The target was a nonstructural protein from the Microviridae, or possibly one domain of it. The site spanned several strands, two helical stretches and the loops between them, and mixed aromatic and proline side chains with polar and acidic ones.

Target sequence: MRLGVFTVRDEKVGLFLPPFYARNKGEAIRSFADAARNKDHNFAKYPEDFTLYELGTFDDETSTFELPIPARVASVSEVMPDIS

Starting design, an 88-residue minibinder: HLSPEQKEQIKQNFKGVVKLHLKPSEEAEEIIKANGANSGKSSSYIWALTQIKKGMEHLGEKHREFVENDPEVKSLYERLMAILNKYS

A model of the two together, with the target as the first chain:
């Protein structure tokens, strides 16, 4: 199965969180938005500062990556407009 | 129908993936310990480790033969999963 590879950038410090896998972009967005629903979570506190990026794809049979130029998907504020 | 050479390459690829996640997961754990698990700073790292755990459980099942039969792969995978299991 081919998985998507994603990360979240903390724009305030310019650092990427550890990268992770999802079956597709929609699943990654859902997980990202779910975290932002917790008011004590930094995603909810600073919704403009955390941005989801798509890094590429991963083949789980061969454990190989295809990593083009990272593509910006959305900030927390863009997936949760009522937070901002 | 994988050749022995193809299986060895896949094993080395999988070991590399486990190594790729080890250092960021250890660094995330250090941040969580320094700030407390309930802090806002820790929340983003705990979330990231939770997402990584899902992928690593999937890959560990898919490559169970390497995890069970290669001592170096087993050691690295168990080190990684010990961190990931702690925060989810």
């Amino acid at each position: 199965m081919r998985l998507g590879v994603f990360t979240v950038r903390d724009e305030k410090v310019g650092l990427f969180l550890p990268p992770f896998y999802a079956r597709n972009k929609g699943e990654a967005i859902r997980s990202f938005a779910d975290a932002a629903r917790n008011k004590d979570h930094n995603f909810a506190k600073y919704p403009e500062d955390f941005t989801l990026y798509e890094l590429g794809t991963f083949d789980d049979e061969t454990s190989t990556f295809e990593l083009p130029i990272p593509a910006r998907v959305a900030s927390v504020s863009e997936v949760m407009p009522d937070i901002s | 129908h994988l050749s022995p050479e193809q299986k060895e390459q896949i094993k080395q690829n999988f070991k590399g993936v486990v190594k790729l996640h080890l250092k960021p997961s250890e660094e995330a754990e250090e941040i969580i310990k320094a700030n407390g698990a309930n802090s806002g700073k820790s929340s983003s790292y705990i979330w990231a480790l939770t997402q990584i755990k899902k992928g690593m459980e999937h890959l560990g099942e898919k490559h169970r033969e390497f995890v069970e039969n290669d001592p170096e792969v087993k050691s690295l995978y168990e080190r990684l999963m010990a961190i990931l299991n702690k925060y989810s």

All structures and outcomes described here were computed, and none was measured in an assay.

In the starting model, the binder's first helix ran past target T62, S63, F65 and Y21. Its second helix stretched from target H41 and N42, across L17, P18 and F20, to D60 and E61. Each mutant was built on the best design so far and compared with it, and mutations always refer to binder residues.

L20F with A48E was predicted to destabilize the complex. In the first helix, binder L20 had only grazed target F65, and the phenylalanine met P19 instead. In the second, the glutamate extended the alanine's contact with target L17 to P18 and F20, while binder S44 lost L17 and binder Y45 lost P18. A charge on this nonpolar patch may have been costly. Neither mutation was kept.

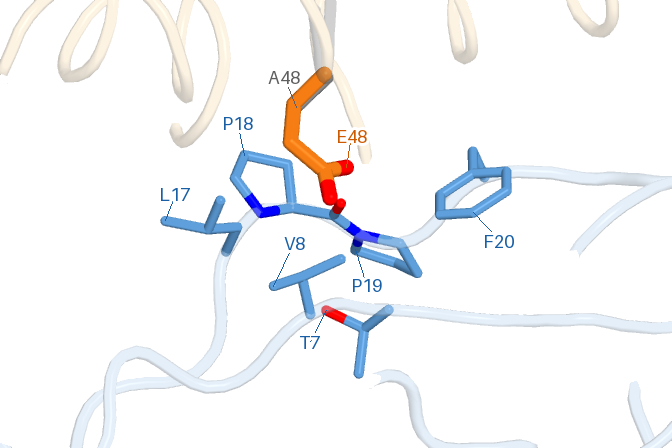
A48E beside target L17, P18 and F20, with the old side chain in gray, the new one in orange and target residues in blue. Here and below, any dashes link polar atoms that lie close in one sampled model; some don't hold up in repeat predictions, and the text doesn't count them.

For H21R with Q51L, the prediction was a large destabilization, and the binder could not be placed reliably. The histidine had lain against target P19 and hydrogen-bonded to Y21, and the glutamine had rested on target F20. With no dependable structure, the loss could not be traced to either mutation.

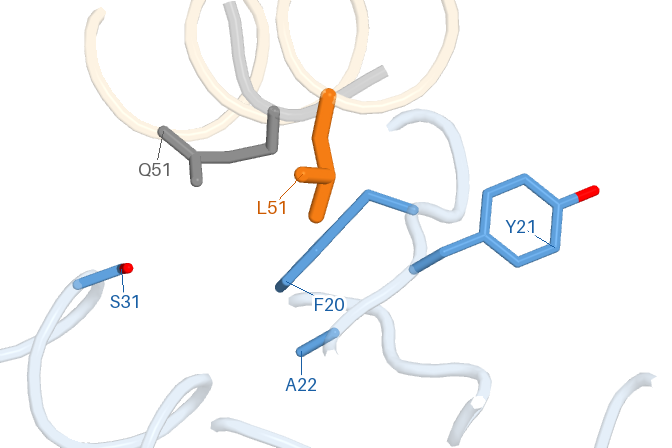
Q51L laid onto the earlier design's pose, near target F20, Y21 and S31.

N13V and F14E together were predicted to destabilize the complex severely, leaving its arrangement uncertain. Binder N13 had hydrogen-bonded to the backbone of target T62, which a valine side chain cannot do. Binder F14 had only brushed target S63, so any harm from the glutamate may have arisen within the binder's own fold.

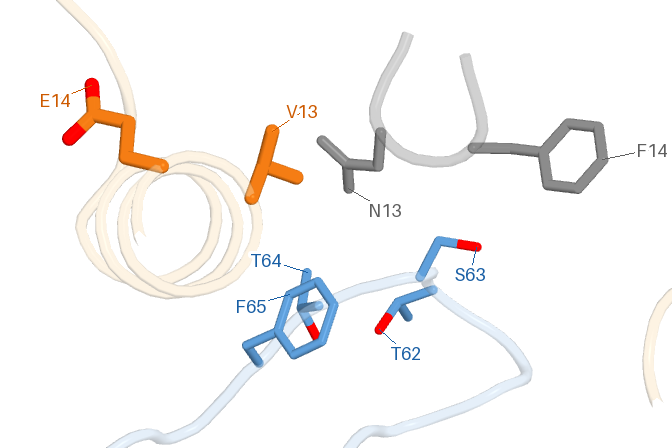
N13V and F14E laid onto the earlier design's pose, beside target T62, S63 and F65.

Pairing H21N with M56Y gave a strong predicted destabilization and no trustworthy binding mode. Both original residues had touched target Y21, one from each helix. A shorter side chain on one side and a bulkier one on the other may have spoiled the fit around that ring.

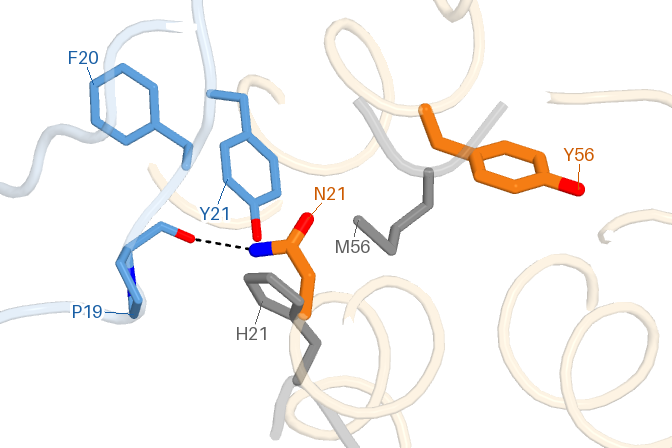
H21N and M56Y with target P19, F20 and Y21.

G40E with L59Y was predicted to destabilize the complex. The glycine's backbone hydrogen bond to target N42 gave way to a salt bridge with target K45 and a hydrogen bond to Y46. The tyrosine kept the leucine's contacts with target F58 and D60 and hydrogen-bonded to target S63, while binder H63 lost its bond to that serine. The new polar contacts apparently did not repay what they displaced.

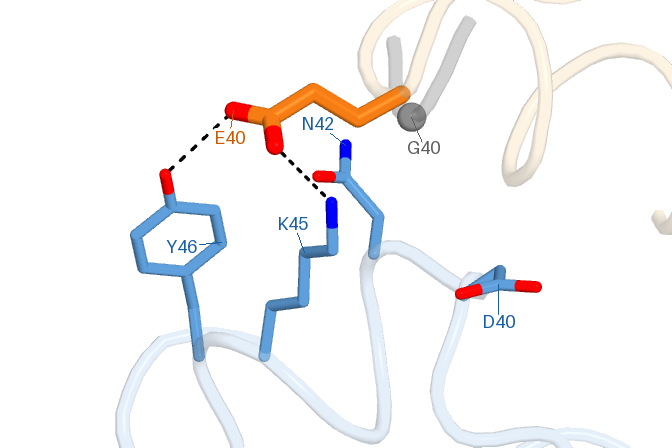
G40E near target N42, K45 and Y46.

A large destabilization was predicted for F14V with H63M. The valine met target F58, D60 and S63, more than the phenylalanine had. However, the methionine made no lasting contact, whereas binder H63, in the loop after the second helix, had hydrogen-bonded to target S63 and the D60 backbone. Backbone-mediated bonds to target T62, H41 and N42 also vanished, suggesting a shift along the whole interface.

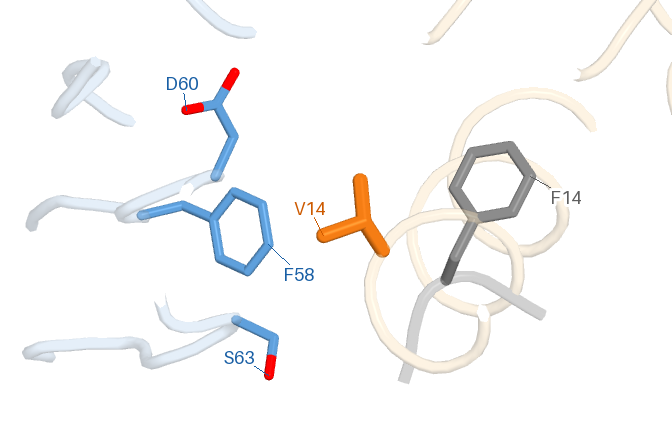
F14V with target F58, D60 and S63.

L20M with G55H was predicted to destabilize the complex markedly. Both made fuller contact than before, the methionine with target F65 and the histidine with target Y21 and F58. Yet binder M56 lost Y21, and binder W47 and H63 lost their hydrogen bonds to the target backbone. Filling the space over the glycine may have pushed the second helix out of position.

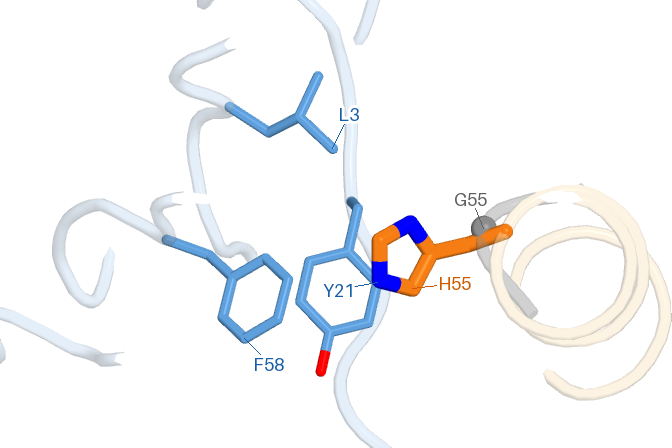
G55H among target L3, Y21 and F58.

The mutant carrying N13E and A48L was predicted to be far less stable in complex, and had no well-defined placement. The glutamate replaced the amide that had bonded to the backbone of target T62 and brought a negative charge near an acidic loop. The leucine added bulk where alanine had already reached target L17. Either could have been responsible.

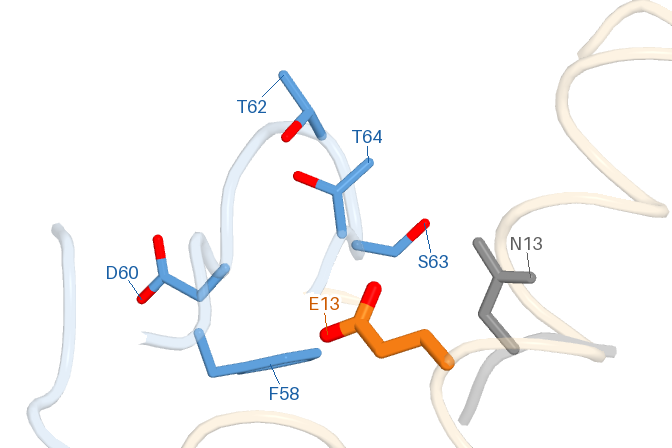
N13E near target D60, T62 and S63.

E29D with W47F was predicted to stabilize the complex. Binder position 29 made no persistent target contact before or after. The tryptophan had occupied a pocket formed by target V8, F20, S31, F32, A35 and F43. Phenylalanine gave up V8 and the hydrogen bond to the S31 backbone but kept the rest, and binder A48 moved from target L17 to P18. The smaller ring may have sat more comfortably in this largely nonpolar pocket, although it was never tested alone. This mutant became the best design so far, and both mutations were carried forward.

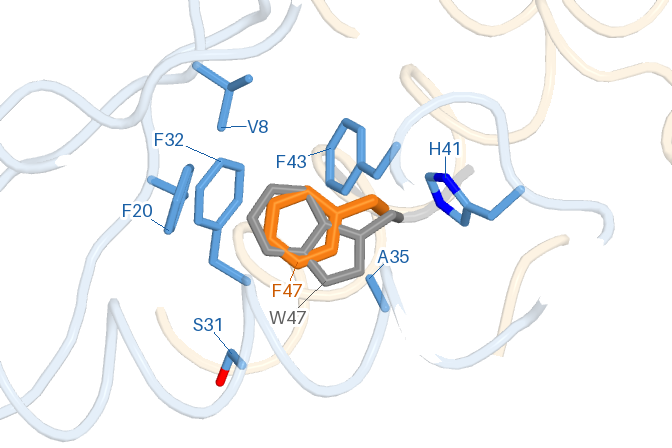
W47F surrounded by target V8, F20, S31, F32, A35 and F43.

S44N with K62Q left the predicted stability essentially unchanged. The asparagine kept the serine's contact with target L17 and added F50. The glutamine still touched target D60 but lacked the lysine's salt bridge to it and its contact with E61. Either both changes were mild or they offset each other, and neither was kept.

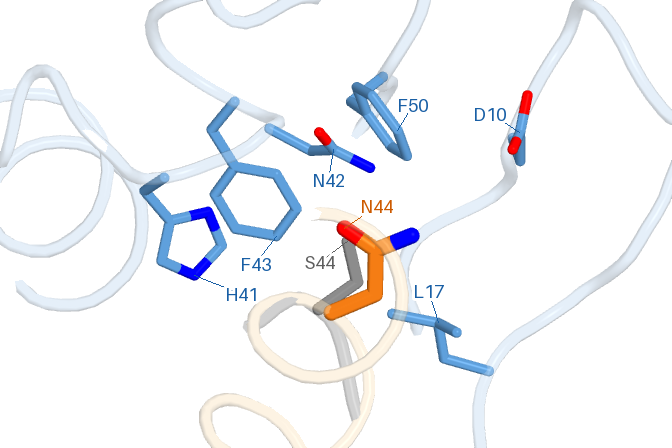
S44N near target L17, N42 and F50.

S44N with K62W, in contrast, was predicted to destabilize the complex greatly, and no credible docked structure emerged. Because S44N had been tolerated alongside glutamine at binder position 62, the difference lay with the tryptophan. Its large ring probably suited the acidic target D60 and E61 less well than a flexible polar side chain.

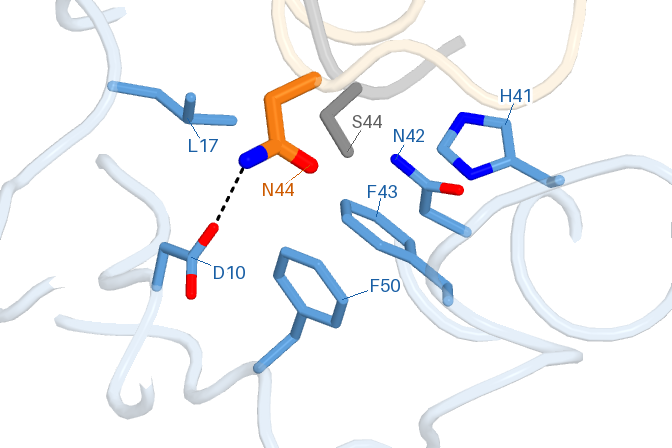
S44N with target L17, F43 and F50.

S43T and G55N brought a large predicted destabilization. Threonine retained the serine's bond to the backbone of target N42 but lost the hydrogen bonds to H41. The asparagine pressed on target Y21, which the glycine had hardly reached, and binder H63 lost its bond to target S63. Crowding at either site was a plausible cause.

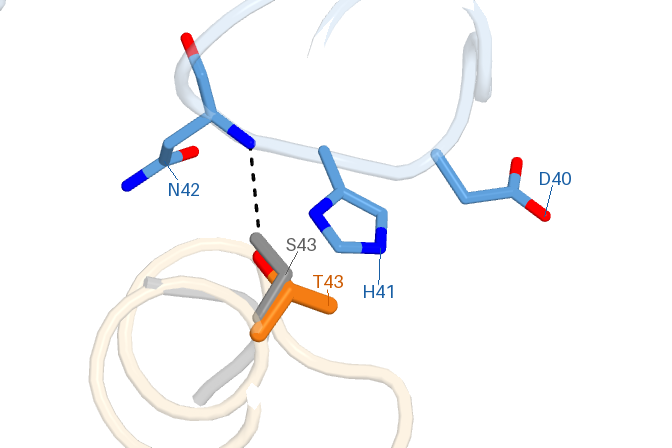
S43T beside target D40, H41 and N42.

F14M with K62F was predicted to destabilize the complex substantially. Methionine, like the phenylalanine it replaced, only skimmed target S63. The new ring at binder position 62 lay against target D60 and E61 without a salt bridge, while binder L59 lost D60 and binder H63 lost its bond to S63. As with tryptophan, an aromatic residue seemed ill suited to this acidic loop, though F14M may have contributed.

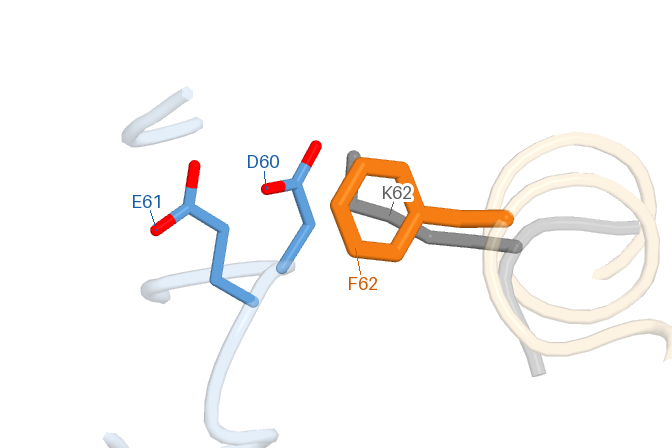
K62F with target D60 and E61.

With S43Q and K62N, the complex was predicted to be much less stable. The glutamine kept the backbone-mediated bond to target H41 but lost the serine's other bonds to H41 and N42. The asparagine traded the salt bridge for a hydrogen bond to the backbone of target D60. Since the K62Q mutant had tolerated losing that bridge, suspicion fell on the longer side chain at binder position 43 or the shorter one at 62.

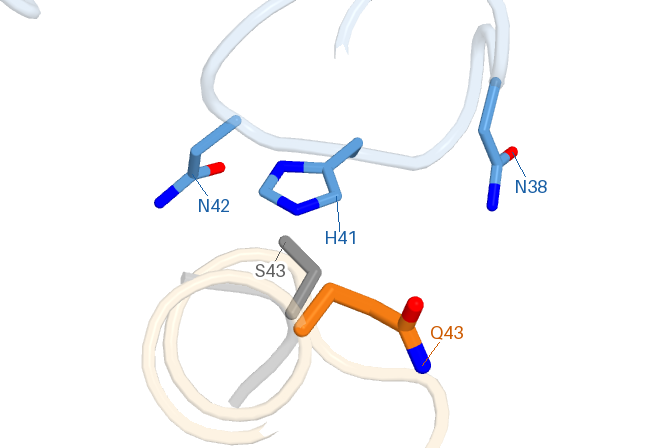
S43Q near target N38, H41 and N42.

F14Y with V17L was predicted to destabilize the complex sharply, with no reliable orientation for the binder. Binder V17 had nestled against target F58 and F65, where leucine may have been too long. The tyrosine added a hydroxyl to a ring that had scarcely met the target.

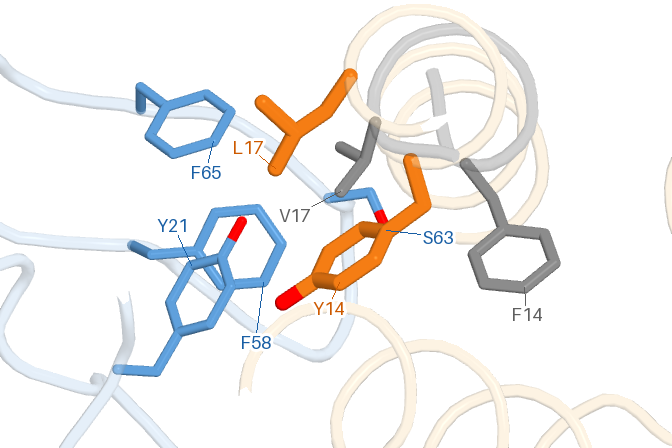
V17L and F14Y laid onto the earlier design's pose, with target Y21, F58, S63 and F65.

The prediction for I52M with G55P was a major destabilization. Isoleucine had covered target P18, P19 and F20, which methionine only grazed. The proline contacted target Y21 but, lacking a backbone NH, may have distorted the second helix. A new hydrogen bond from binder Q51 to target S31 and a salt bridge from binder K62 to target E61 did not compensate.

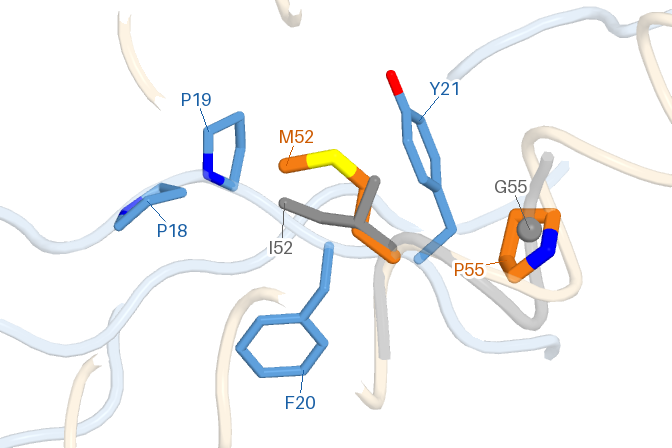
I52M and G55P along target P18, P19, F20 and Y21.

F14Y combined with Y45F was predicted to destabilize the complex heavily, and the binder's position was unresolved. Binder Y45 had leaned on target L17 and P18, and binder F14 lightly on S63. These contacts did not explain why adding one hydroxyl and removing another mattered so much, though both F14Y mutants fared alike.

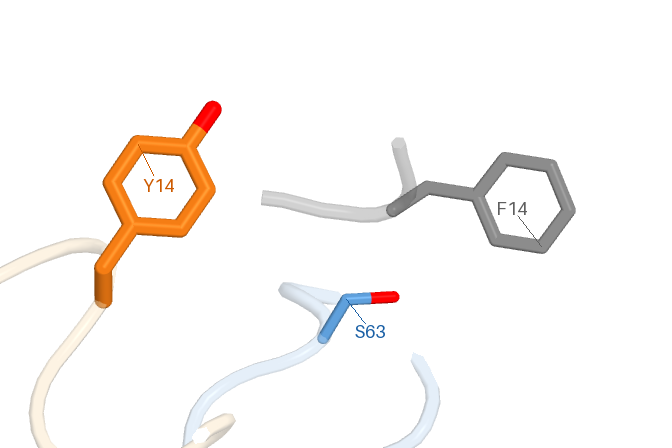
F14Y laid onto the earlier design's pose, next to target S63.

N13D with Y45M was predicted to destabilize the complex. Aspartate still touched target S63 but lost the bond to the T62 backbone, consistent with a need for the amide's hydrogen-bond donor. Methionine only brushed target L17 and P18, where the tyrosine had made firm contact, although binder A48 regained L17.

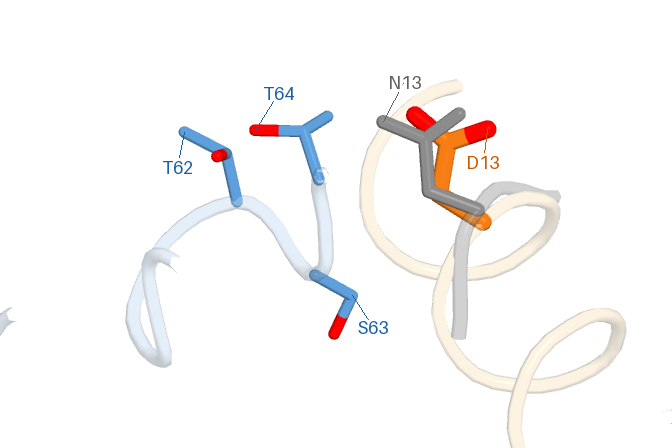
N13D beside target T62, S63 and T64.

P24L with G40A was predicted to stabilize the complex. In the first helix, the leucine extended the proline's contact with target P18 to P19. In the second, the alanine rested against target N42 and K45 in place of the glycine's backbone bond. Binder S44 gained a hydrogen bond to target N42, while binder S43 lost one of its bonds to H41. Added nonpolar contact and the greater helix propensity of both new residues may have helped, but their shares could not be separated. Both mutations were kept.

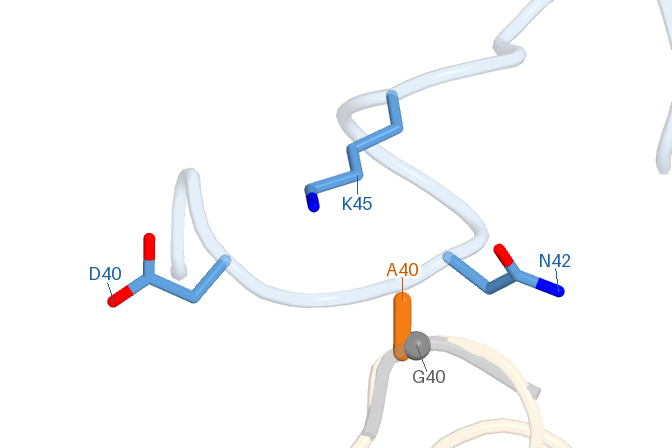
G40A with target D40, N42 and K45.

This mutant was the best design overall. It carried P24L, E29D, G40A and W47F and was predicted to form a more stable complex than the starting design. Its interface was modelled with confidence, and in it binder F47 also reached target V8.

Final design: HLSPEQKEQIKQNFKGVVKLHLKLSEEADEIIKANGANSAKSSSYIFALTQIKKGMEHLGEKHREFVENDPEVKSLYERLMAILNKYS

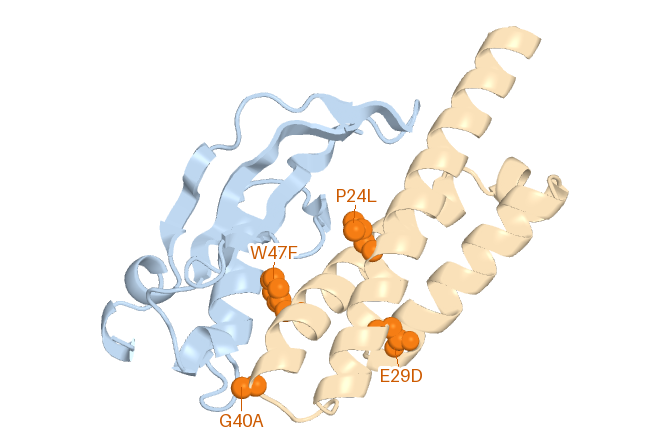
The whole final complex, with the target in pale blue, the binder in pale orange and side chains that differ from the start as orange spheres.

For this target, the predictions favored a nonpolar core with polar contacts at its edges, with the caveat that every mutation was tested in a pair. The core called for phenylalanine at binder position 47, in the pocket around target F20, F32 and F43. It also used binder L24, Y45, A48 and I52 over target L17 to F20, binder H21 and M56 around target Y21, and binder V17 and L59 against target F58. At one edge, the favored binder residues were the small A40 and S43, beside target H41 and N42. At the other, they were N13 and H63, hydrogen-bonding to the loop from target D60 to S63, with lysine or possibly glutamine at 62.

The predictions argued against aromatics at binder position 62, larger side chains at 43 and 48, and replacing N13 or H21. Every mutant that changed binder F14 or G55 fared far worse, even though both residues made little contact with the target. New contacts were a poor guide to predicted stability when existing ones were lost in exchange.